Consider a small binder of 93 residues, set against a target called DsrE family protein. Both chains are numbered from their first residue.

Target sequence: MRIGFLLSKSPHSLAGSRTFYHLALGALDLGHEVHAFCRGDGIYQALKGQQFPQNEAPNGSPASWWAALMARGVRVTVNELCAEVRGLGDAEFFLDGVRLGDANHLSELAADCDKVVCL
Starting binder sequence: GPPVTGYRLPEAGLTIVEDPERVIVVTRLRDFEDPSKEKIVIGPELEDALEVLEALGVPLDELEEVEIPPEEVPAATQDPLAERLAAEQRAAN

Here is the predicted structure of the unmutated complex.
Amino acid sequence: MRIGFLLSKSPHSLAGSRTFYHLALGALDLGHEVHAFCRGDGIYQALKGQQFPQNEAPNGSPASWWAALMARGVRVTVNELCAEVRGLGDAEFFLDGVRLGDANHLSELAADCDKVVCL
Amino acid sequence: GPPVTGYRLPEAGLTIVEDPERVIVVTRLRDFEDPSKEKIVIGPELEDALEVLEALGVPLDELEEVEIPPEEVPAATQDPLAERLAAEQRAAN
Repeated sequence: MRIGFLLSKSPHSLAGSRTFYHLALGALDLGHEVHAFCRGDGIYQALKGQQFPQNEAPNGSPASWWAALMARGVRVTVNELCAEVRGLGDAEFFLDGVRLGDANHLSELAADCDKVVCL
Repeated sequence: GPPVTGYRLPEAGLTIVEDPERVIVVTRLRDFEDPSKEKIVIGPELEDALEVLEALGVPLDELEEVEIPPEEVPAATQDPLAERLAAEQRAAN
């Protein structure tokens, strides 16, 4: 099946990139397709250069986790307007393979996915 | 178990169930007699789920808050992904 993720929270909030990584990886391990749409503060989850604090970085960074997910076929879109108002309105700010998109891409994700998880 | 507070929009086959750890939206915009065609939206808060429903064109101002009898709670509230999300939230605390 197809599982969509709407990522609205900062990678450093309670849900964080770690929760997304665990759930997305689990879905991939079960053979599902995974799509992600980032909006609001969730766009920072797809930003280059994100780091964990030294005391929490034994196994990599948010960027390395996202790179691993995308290598397994996770499709990622960042809301362009949300990026622009934050001064990040260029695809070069985001991980390689991330696309900029709009509200139509969110509507397509919601319509096309069998399940949508909001984080 | 006891009845749960939720929301319904019968014309869209929509049921929203809230519990302390997550919000689960079940809709039968697809054929409701085939459970594999249900759309499930899962989130920690109602507001997040409502955003997805708005993107699907659901008229949010027509939702009605109701008490849902236990026998009418959708089976999708036991979805493995919803249970996994709840477990991740507990571990984060």

How does this starting design sit? Its strand 4 runs beside the target's strand at K115–L119: binder I40 and I42 pair backbone to backbone with target D114, V116 and C118, while binder K39 reaches the backbone of target A110, A111 and C113. Binder helix 1 covers target L106, A110 and A111, and its E51 forms a salt bridge with target R39. Binder helix 2 lies near target T19, H22 and L23, where E88 hydrogen-bonds to H22. Between them, binder D79 pairs with target K115. Every structure and every ranking here is a computed estimate, and only experiment could confirm the binding effects.

Each design below is judged against the incumbent, the best so far.

Problem: Take the swap I40F, in the binder's strand 4. Does a larger, aromatic side chain suit this strand?

Solution: The design ranks worse, and the incumbent stays. I40 pairs through its backbone with target D114 and V116 and rests against K115. F40 keeps K115 and the V116 pairing but loses the one with D114. The bulkier ring may disturb the strand's fit.

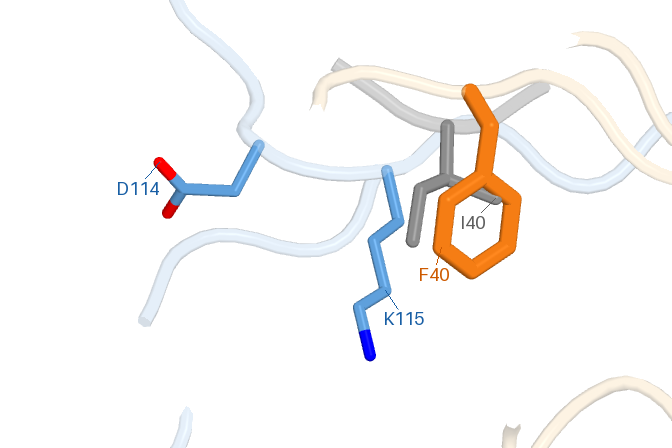
I40F beside target D114 and K115, with the old side chain gray, the new one orange and the target's residues blue. Each close-up shows one of several predicted models, with close polar atoms joined by dashes; the discussion ignores those that don't recur across predictions.

Problem: Now two swaps in binder loops, E45D and V73L. What do they do together?

Solution: This one ranks better and becomes the incumbent. E45 only grazes target K9, whereas D45 forms a salt bridge with it, a sensible match of opposite charges. Residue 73 has no steady target contact before or after. The pair was tried together, so the gain can't be assigned to either swap.

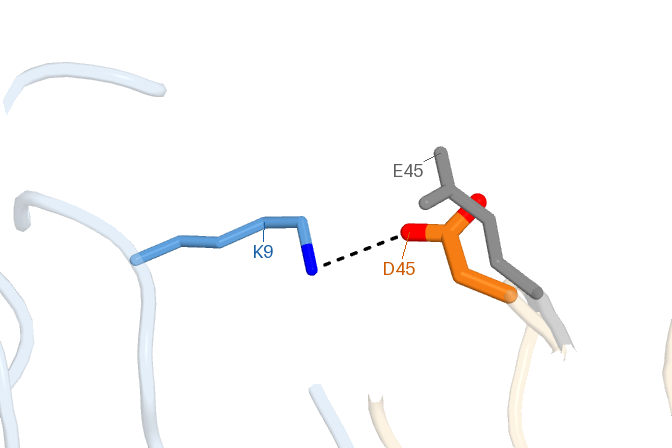
E45D beside target K9.

Problem: In binder helix 2, try L81Y with R84E. Can this helix take an aromatic ring and a reversed charge?

Solution: It ranks far worse; the incumbent holds. L81 lies against target K115 and V117; Y81 keeps K115 but trades V117 for I3. E84 touches L23, much as R84 did, and nearby E88 loses its hydrogen bond to target H22. Perhaps the larger, more polar tyrosine fits this greasy spot poorly, though the two swaps aren't separated.

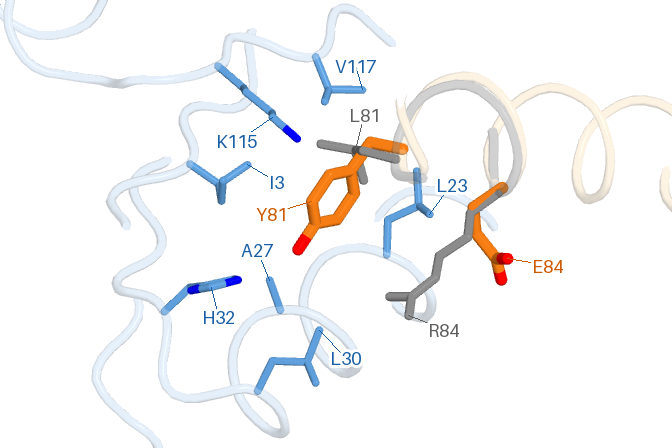
L81Y and R84E, with target I3, L23, A27, L30, H32, K115 and V117.

Problem: Next come K39A in strand 4 and E51R in helix 1. What if one charge is removed and another reversed?

Solution: The modelled interaction gets much weaker, and the incumbent is kept. K39's side chain had hydrogen-bonded to the backbone of target A110, A111 and C113, and E51 had bridged target R39. The model settles on no reliable placement for the variant, so its new contacts can't be read. Alanine can't make lysine's hydrogen bonds, and arginine would put like charge near R39; either could contribute.

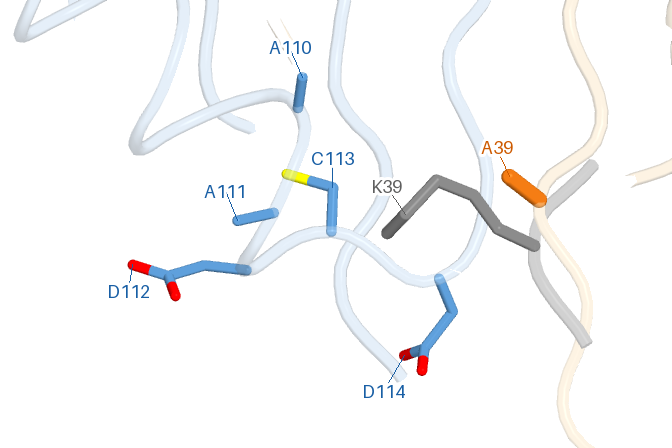
K39A laid onto the earlier design's pose, near target A110, A111, D112, C113 and D114.

Problem: Q78R sits in a loop and Q89L in helix 2. Can swaps at two positions without steady target contacts matter?

Solution: They can: the design ranks better and is the new incumbent. Yet neither new residue gains a steady contact in this model. The only change is at binder E88, which now touches target L23 instead of T19. That is too little to explain the gain or divide it between the swaps.

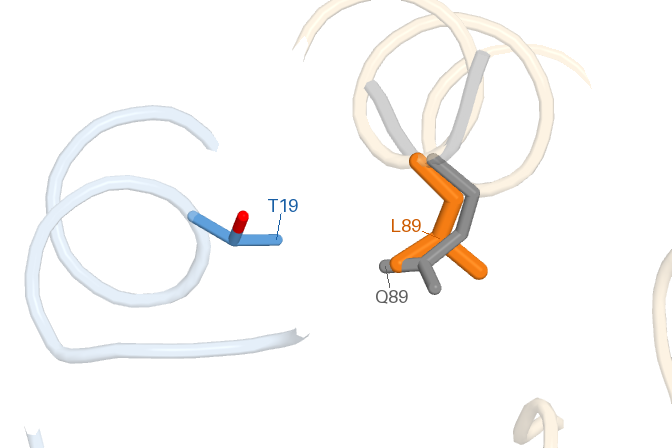
Q89L, with target T19 nearby.

Problem: V23G is a single swap in the binder's strand 3, away from the target. Does losing a side chain there cost anything?

Solution: No, the modelled interaction gets stronger, and G23 is carried forward. Residue 23 touches nothing on the target in either version. Elsewhere, binder K39 gains contact with target A111 and E51 with L106, while V52 loses L6. The effect must be indirect, and these contacts don't show how it arises.

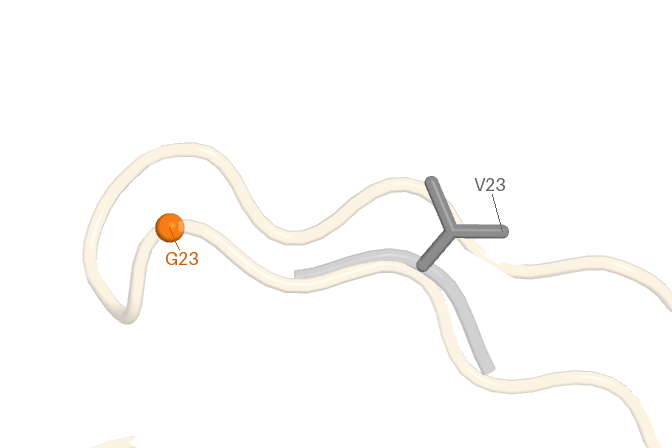
V23G, with the old binder laid onto the new pose; no target residue is close enough to be drawn.

Problem: Return to strand 4 with K39N, joined by D79E in a loop. Is a shorter polar side chain enough at 39?

Solution: The design ranks far worse, so the incumbent remains. K39 hydrogen-bonds to the backbone of target A110, A111 and C113, and D79 bridges K115. Again the variant has no trustworthy pose to compare. Asparagine is polar but shorter than lysine and uncharged, which may leave it unable to replace those bonds; the companion swap keeps its negative charge.

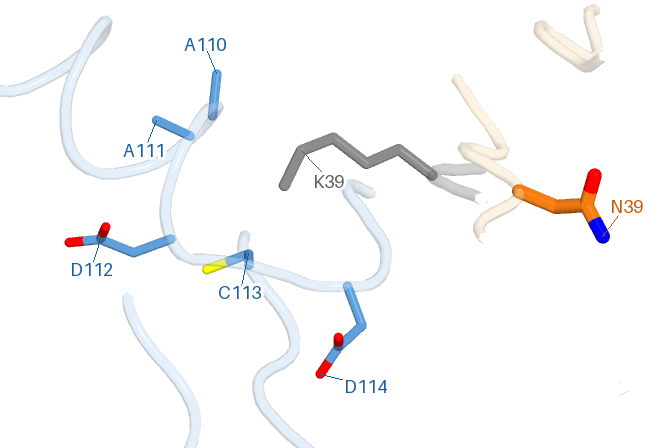
K39N laid onto the earlier design's pose, near target A110, A111, D112, C113 and D114.

Problem: A92G trims a residue near the end of helix 2. Is that methyl group needed?

Solution: Apparently not: the ranking is about the same, and the incumbent is retained. A92 makes only faint contact with target L14 and T19, and G92 makes none that lasts. With so little at stake, a small effect is unsurprising.

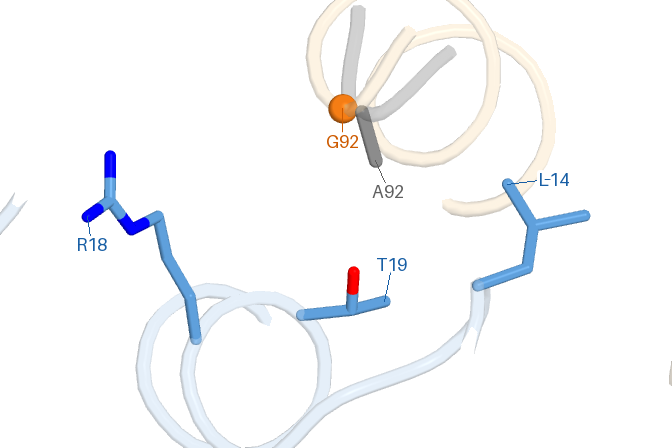
A92G near target L14, R18 and T19.

Problem: Consider P44N in a loop and L85I in helix 2. Do extra contacts guarantee a better design?

Solution: Not here, since this pair ranks worse and is set aside. P44 lightly touches target K9 and C118; N44 hydrogen-bonds to K9 and pairs by backbone with C118. L85 rests on L23, and I85 adds V117. The contact list improves while the ranking falls, so it doesn't explain the result.

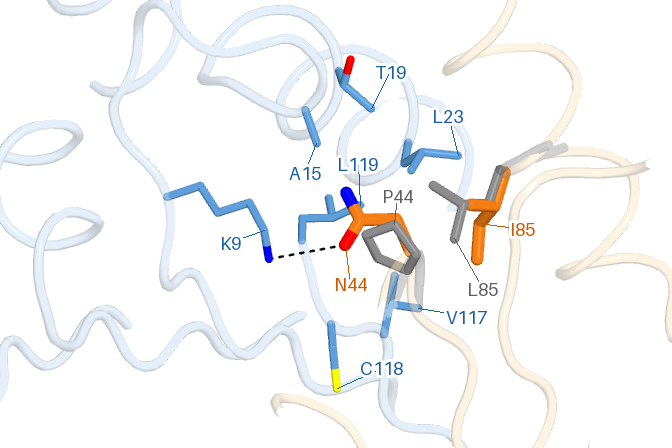
L85I and P44N, with target K9, A15, T19, L23, V117, C118 and L119.

Problem: What about D45E in the loop together with R84E in helix 2?

Solution: The ranking hardly moves, and the incumbent stays in place. E45 keeps the salt bridge that D45 makes with target K9. R84 brushes target H22, L23 and G26, while E84 brushes only L23. Either acid carries the charge that K9 can pair with, which may be why the pair costs little.

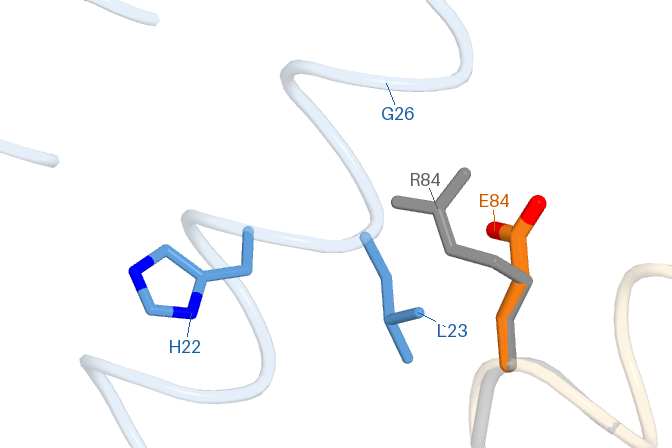
R84E near target H22, L23 and G26.

Problem: Two swaps in helix 2, L81F and E88K. Might a purely greasy ring work at 81?

Solution: The design ranks far worse, leaving the incumbent untouched. F81 reaches target I3, A27, H32 and K115 but gives up V117, which L81 had covered. K88 still touches H22, but E88's hydrogen bond to it is gone. Ring size at 81 and the reversed charge at 88 are both suspects, and the pair can't separate them.

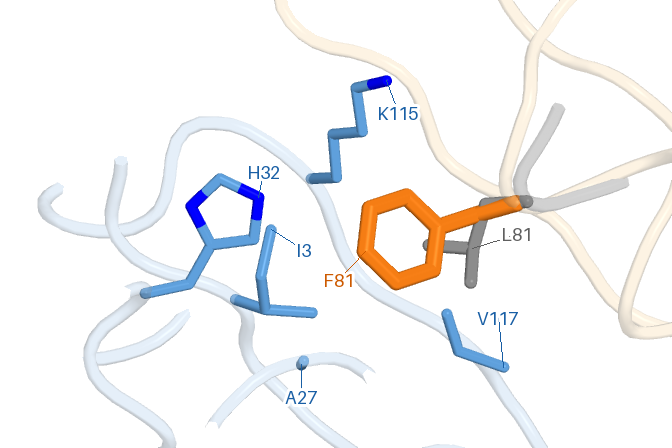
L81F, with target I3, A27, H32, K115 and V117.

Problem: D79E lengthens a loop acid, and R84S shortens a helix 2 side chain. Does the pair hold up?

Solution: It ranks worse, and the incumbent keeps its place. E79 preserves both the contact and the salt bridge with target K115. S84 grazes only L23, where R84 also brushed H22 and G26. Those losses are faint, so the contacts give no firm reason.

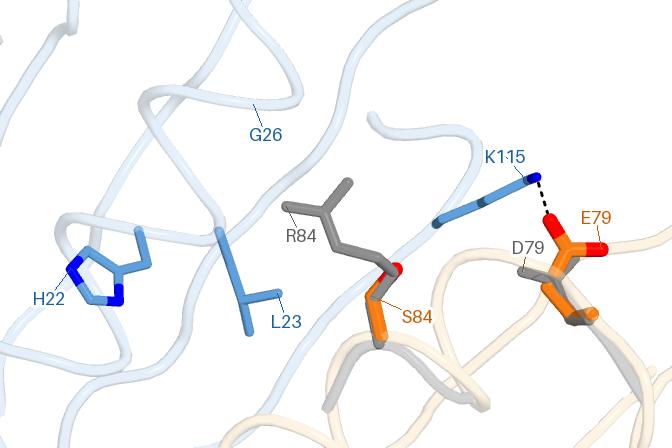
D79E and R84S, with target H22, L23, G26 and K115.

Problem: In helix 1 try V52Y, and in helix 2 L89A. Is there room for a tyrosine at 52?

Solution: The modelled interaction becomes much weaker; the incumbent survives. Y52 touches target L6 and C118 as well as the V116 that V52 already met. But binder K39 loses A111, V41 loses V116 and D48 loses C118, while P44 gains L119. A89 also drops L89's contact with A15. Tyrosine's bulk may unsettle its neighbours, though L89A could share the blame.

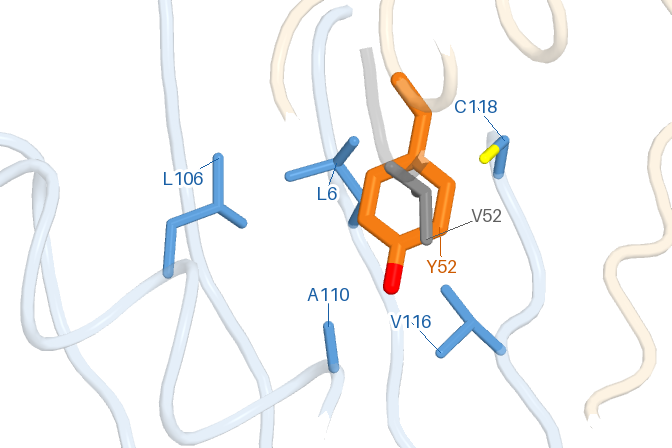
V52Y, with target L6, L106, A110, V116 and C118.

Problem: D79Q and E88N each replace an acid with its uncharged relative or a shorter one. Does the charge matter?

Solution: It seems to, as the design ranks far worse and the incumbent is kept. D79 had bridged target K115, and E88 had hydrogen-bonded to H22 and rested on L23. No dependable pose emerges for the variant. Losing the negative charge opposite K115 is a plausible cause, but E88N came with it.

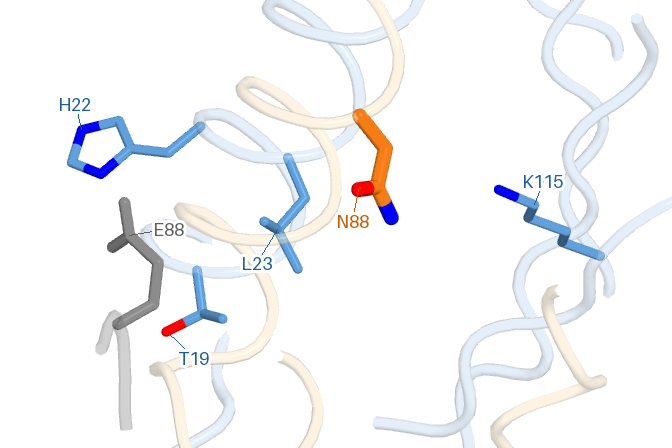
E88N laid onto the earlier design's pose, near target T19, H22, L23 and K115.

Problem: E51I and L56F both make helix 1 greasier. Can E51's salt bridge be spared?

Solution: In this pairing, yes: the design ranks level with the incumbent, which stays. I51 gives up the salt bridge with target R39 and contact with L106, but still touches R39 and adds L6. F56 keeps L56's contacts with A110 and A111. Greasy contact may offset the lost charge pair.

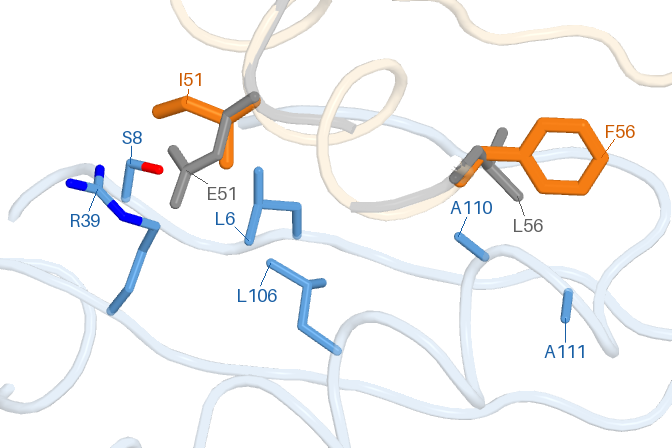
E51I and L56F, with target L6, S8, R39, L106, A110 and A111.

Problem: P44S changes a loop, and A55D puts a charge into helix 1. How does that helix respond?

Solution: Badly, in the model: the design ranks far worse and the incumbent holds. S44 keeps P44's faint contacts with target K9 and C118. D55 still touches L106 but loses contact with S107 and the hydrogen bond that A55's backbone makes to it. A charged side chain probably suits the greasy L106 poorly.

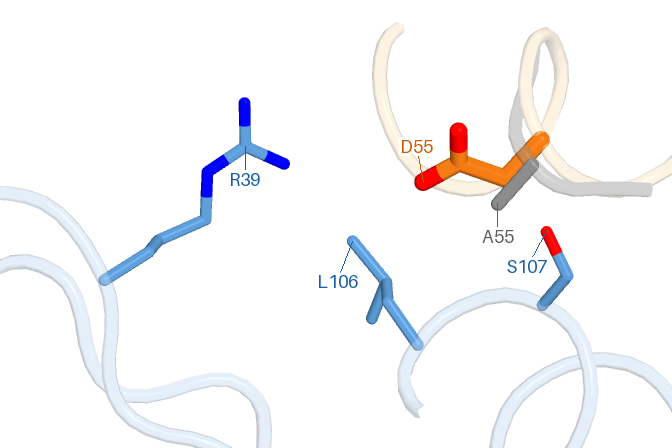
A55D, with target R39, L106 and S107.

Problem: Finally, D79E in the loop is paired with L85V in helix 2. Are these gentle swaps tolerated?

Solution: They are, with a ranking about the same; the incumbent is not replaced. E79 retains the salt bridge with target K115. V85 keeps L85's contact with L23 and adds V117. Charge and greasiness are both conserved, which may explain the small effect.

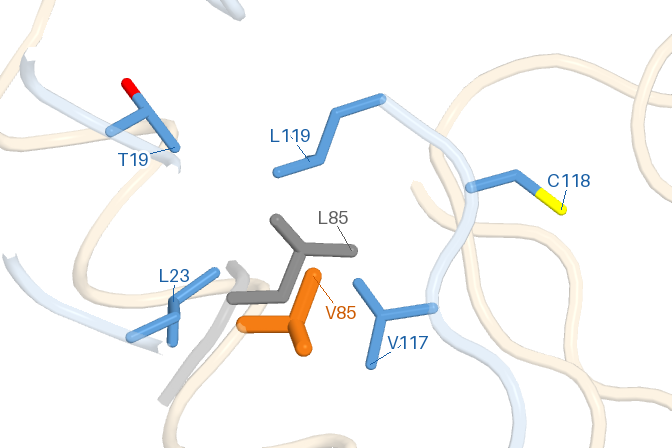
L85V, with target T19, L23, V117, C118 and L119.

The overall best is therefore the design carrying E45D, V73L, Q78R, Q89L and V23G, which ranks far better than the start.

Final binder sequence: GPPVTGYRLPEAGLTIVEDPERGIVVTRLRDFEDPSKEKIVIGPDLEDALEVLEALGVPLDELEEVEIPPEELPAATRDPLAERLAAELRAAN

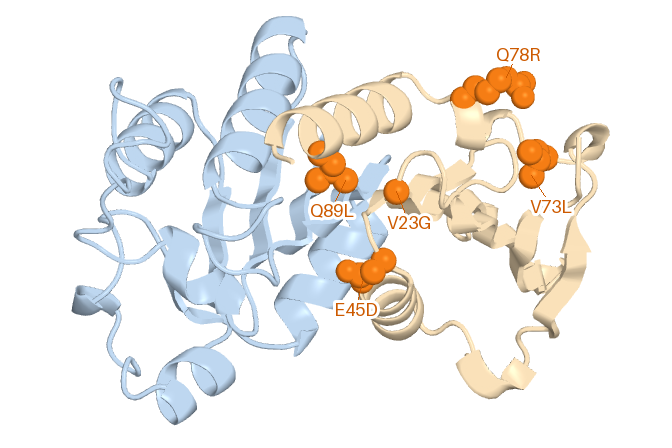
The whole complex, target pale blue and binder pale orange, with the side chains that differ from the start as orange spheres.

What does this target want from a binder, as far as the predictions go?

They favor a strand paired with target D114–C118. At binder 40, isoleucine is preferred to phenylalanine, the one contact swap here tested alone with a clear loss. At 39, keep lysine for the backbone of A110, A111 and C113: alanine and asparagine both fall far behind, though each had a companion.

On helix 1, keep 55 small and uncharged beside L106 and S107, and be wary of tyrosine at 52. Position 51 seems to accept glutamate or isoleucine, while arginine facing R39 is suspect. Phenylalanine at 56 looks tolerable.

On helix 2, leucine at 81 is the safest choice against K115 and V117, since both designs with aromatic rings there do much worse. Keep glutamate at 88 near H22; lysine and asparagine appear only in poor designs. Position 85 wants a greasy residue, with valine tolerated and isoleucine in doubt.

In the loops, place an acid at 79 for K115 and at 45 for K9, where either length may serve. Position 44 is unresolved. Lastly, look beyond the interface: V23G, tested alone, helps without touching the target, and more contacts don't always mean a better rank.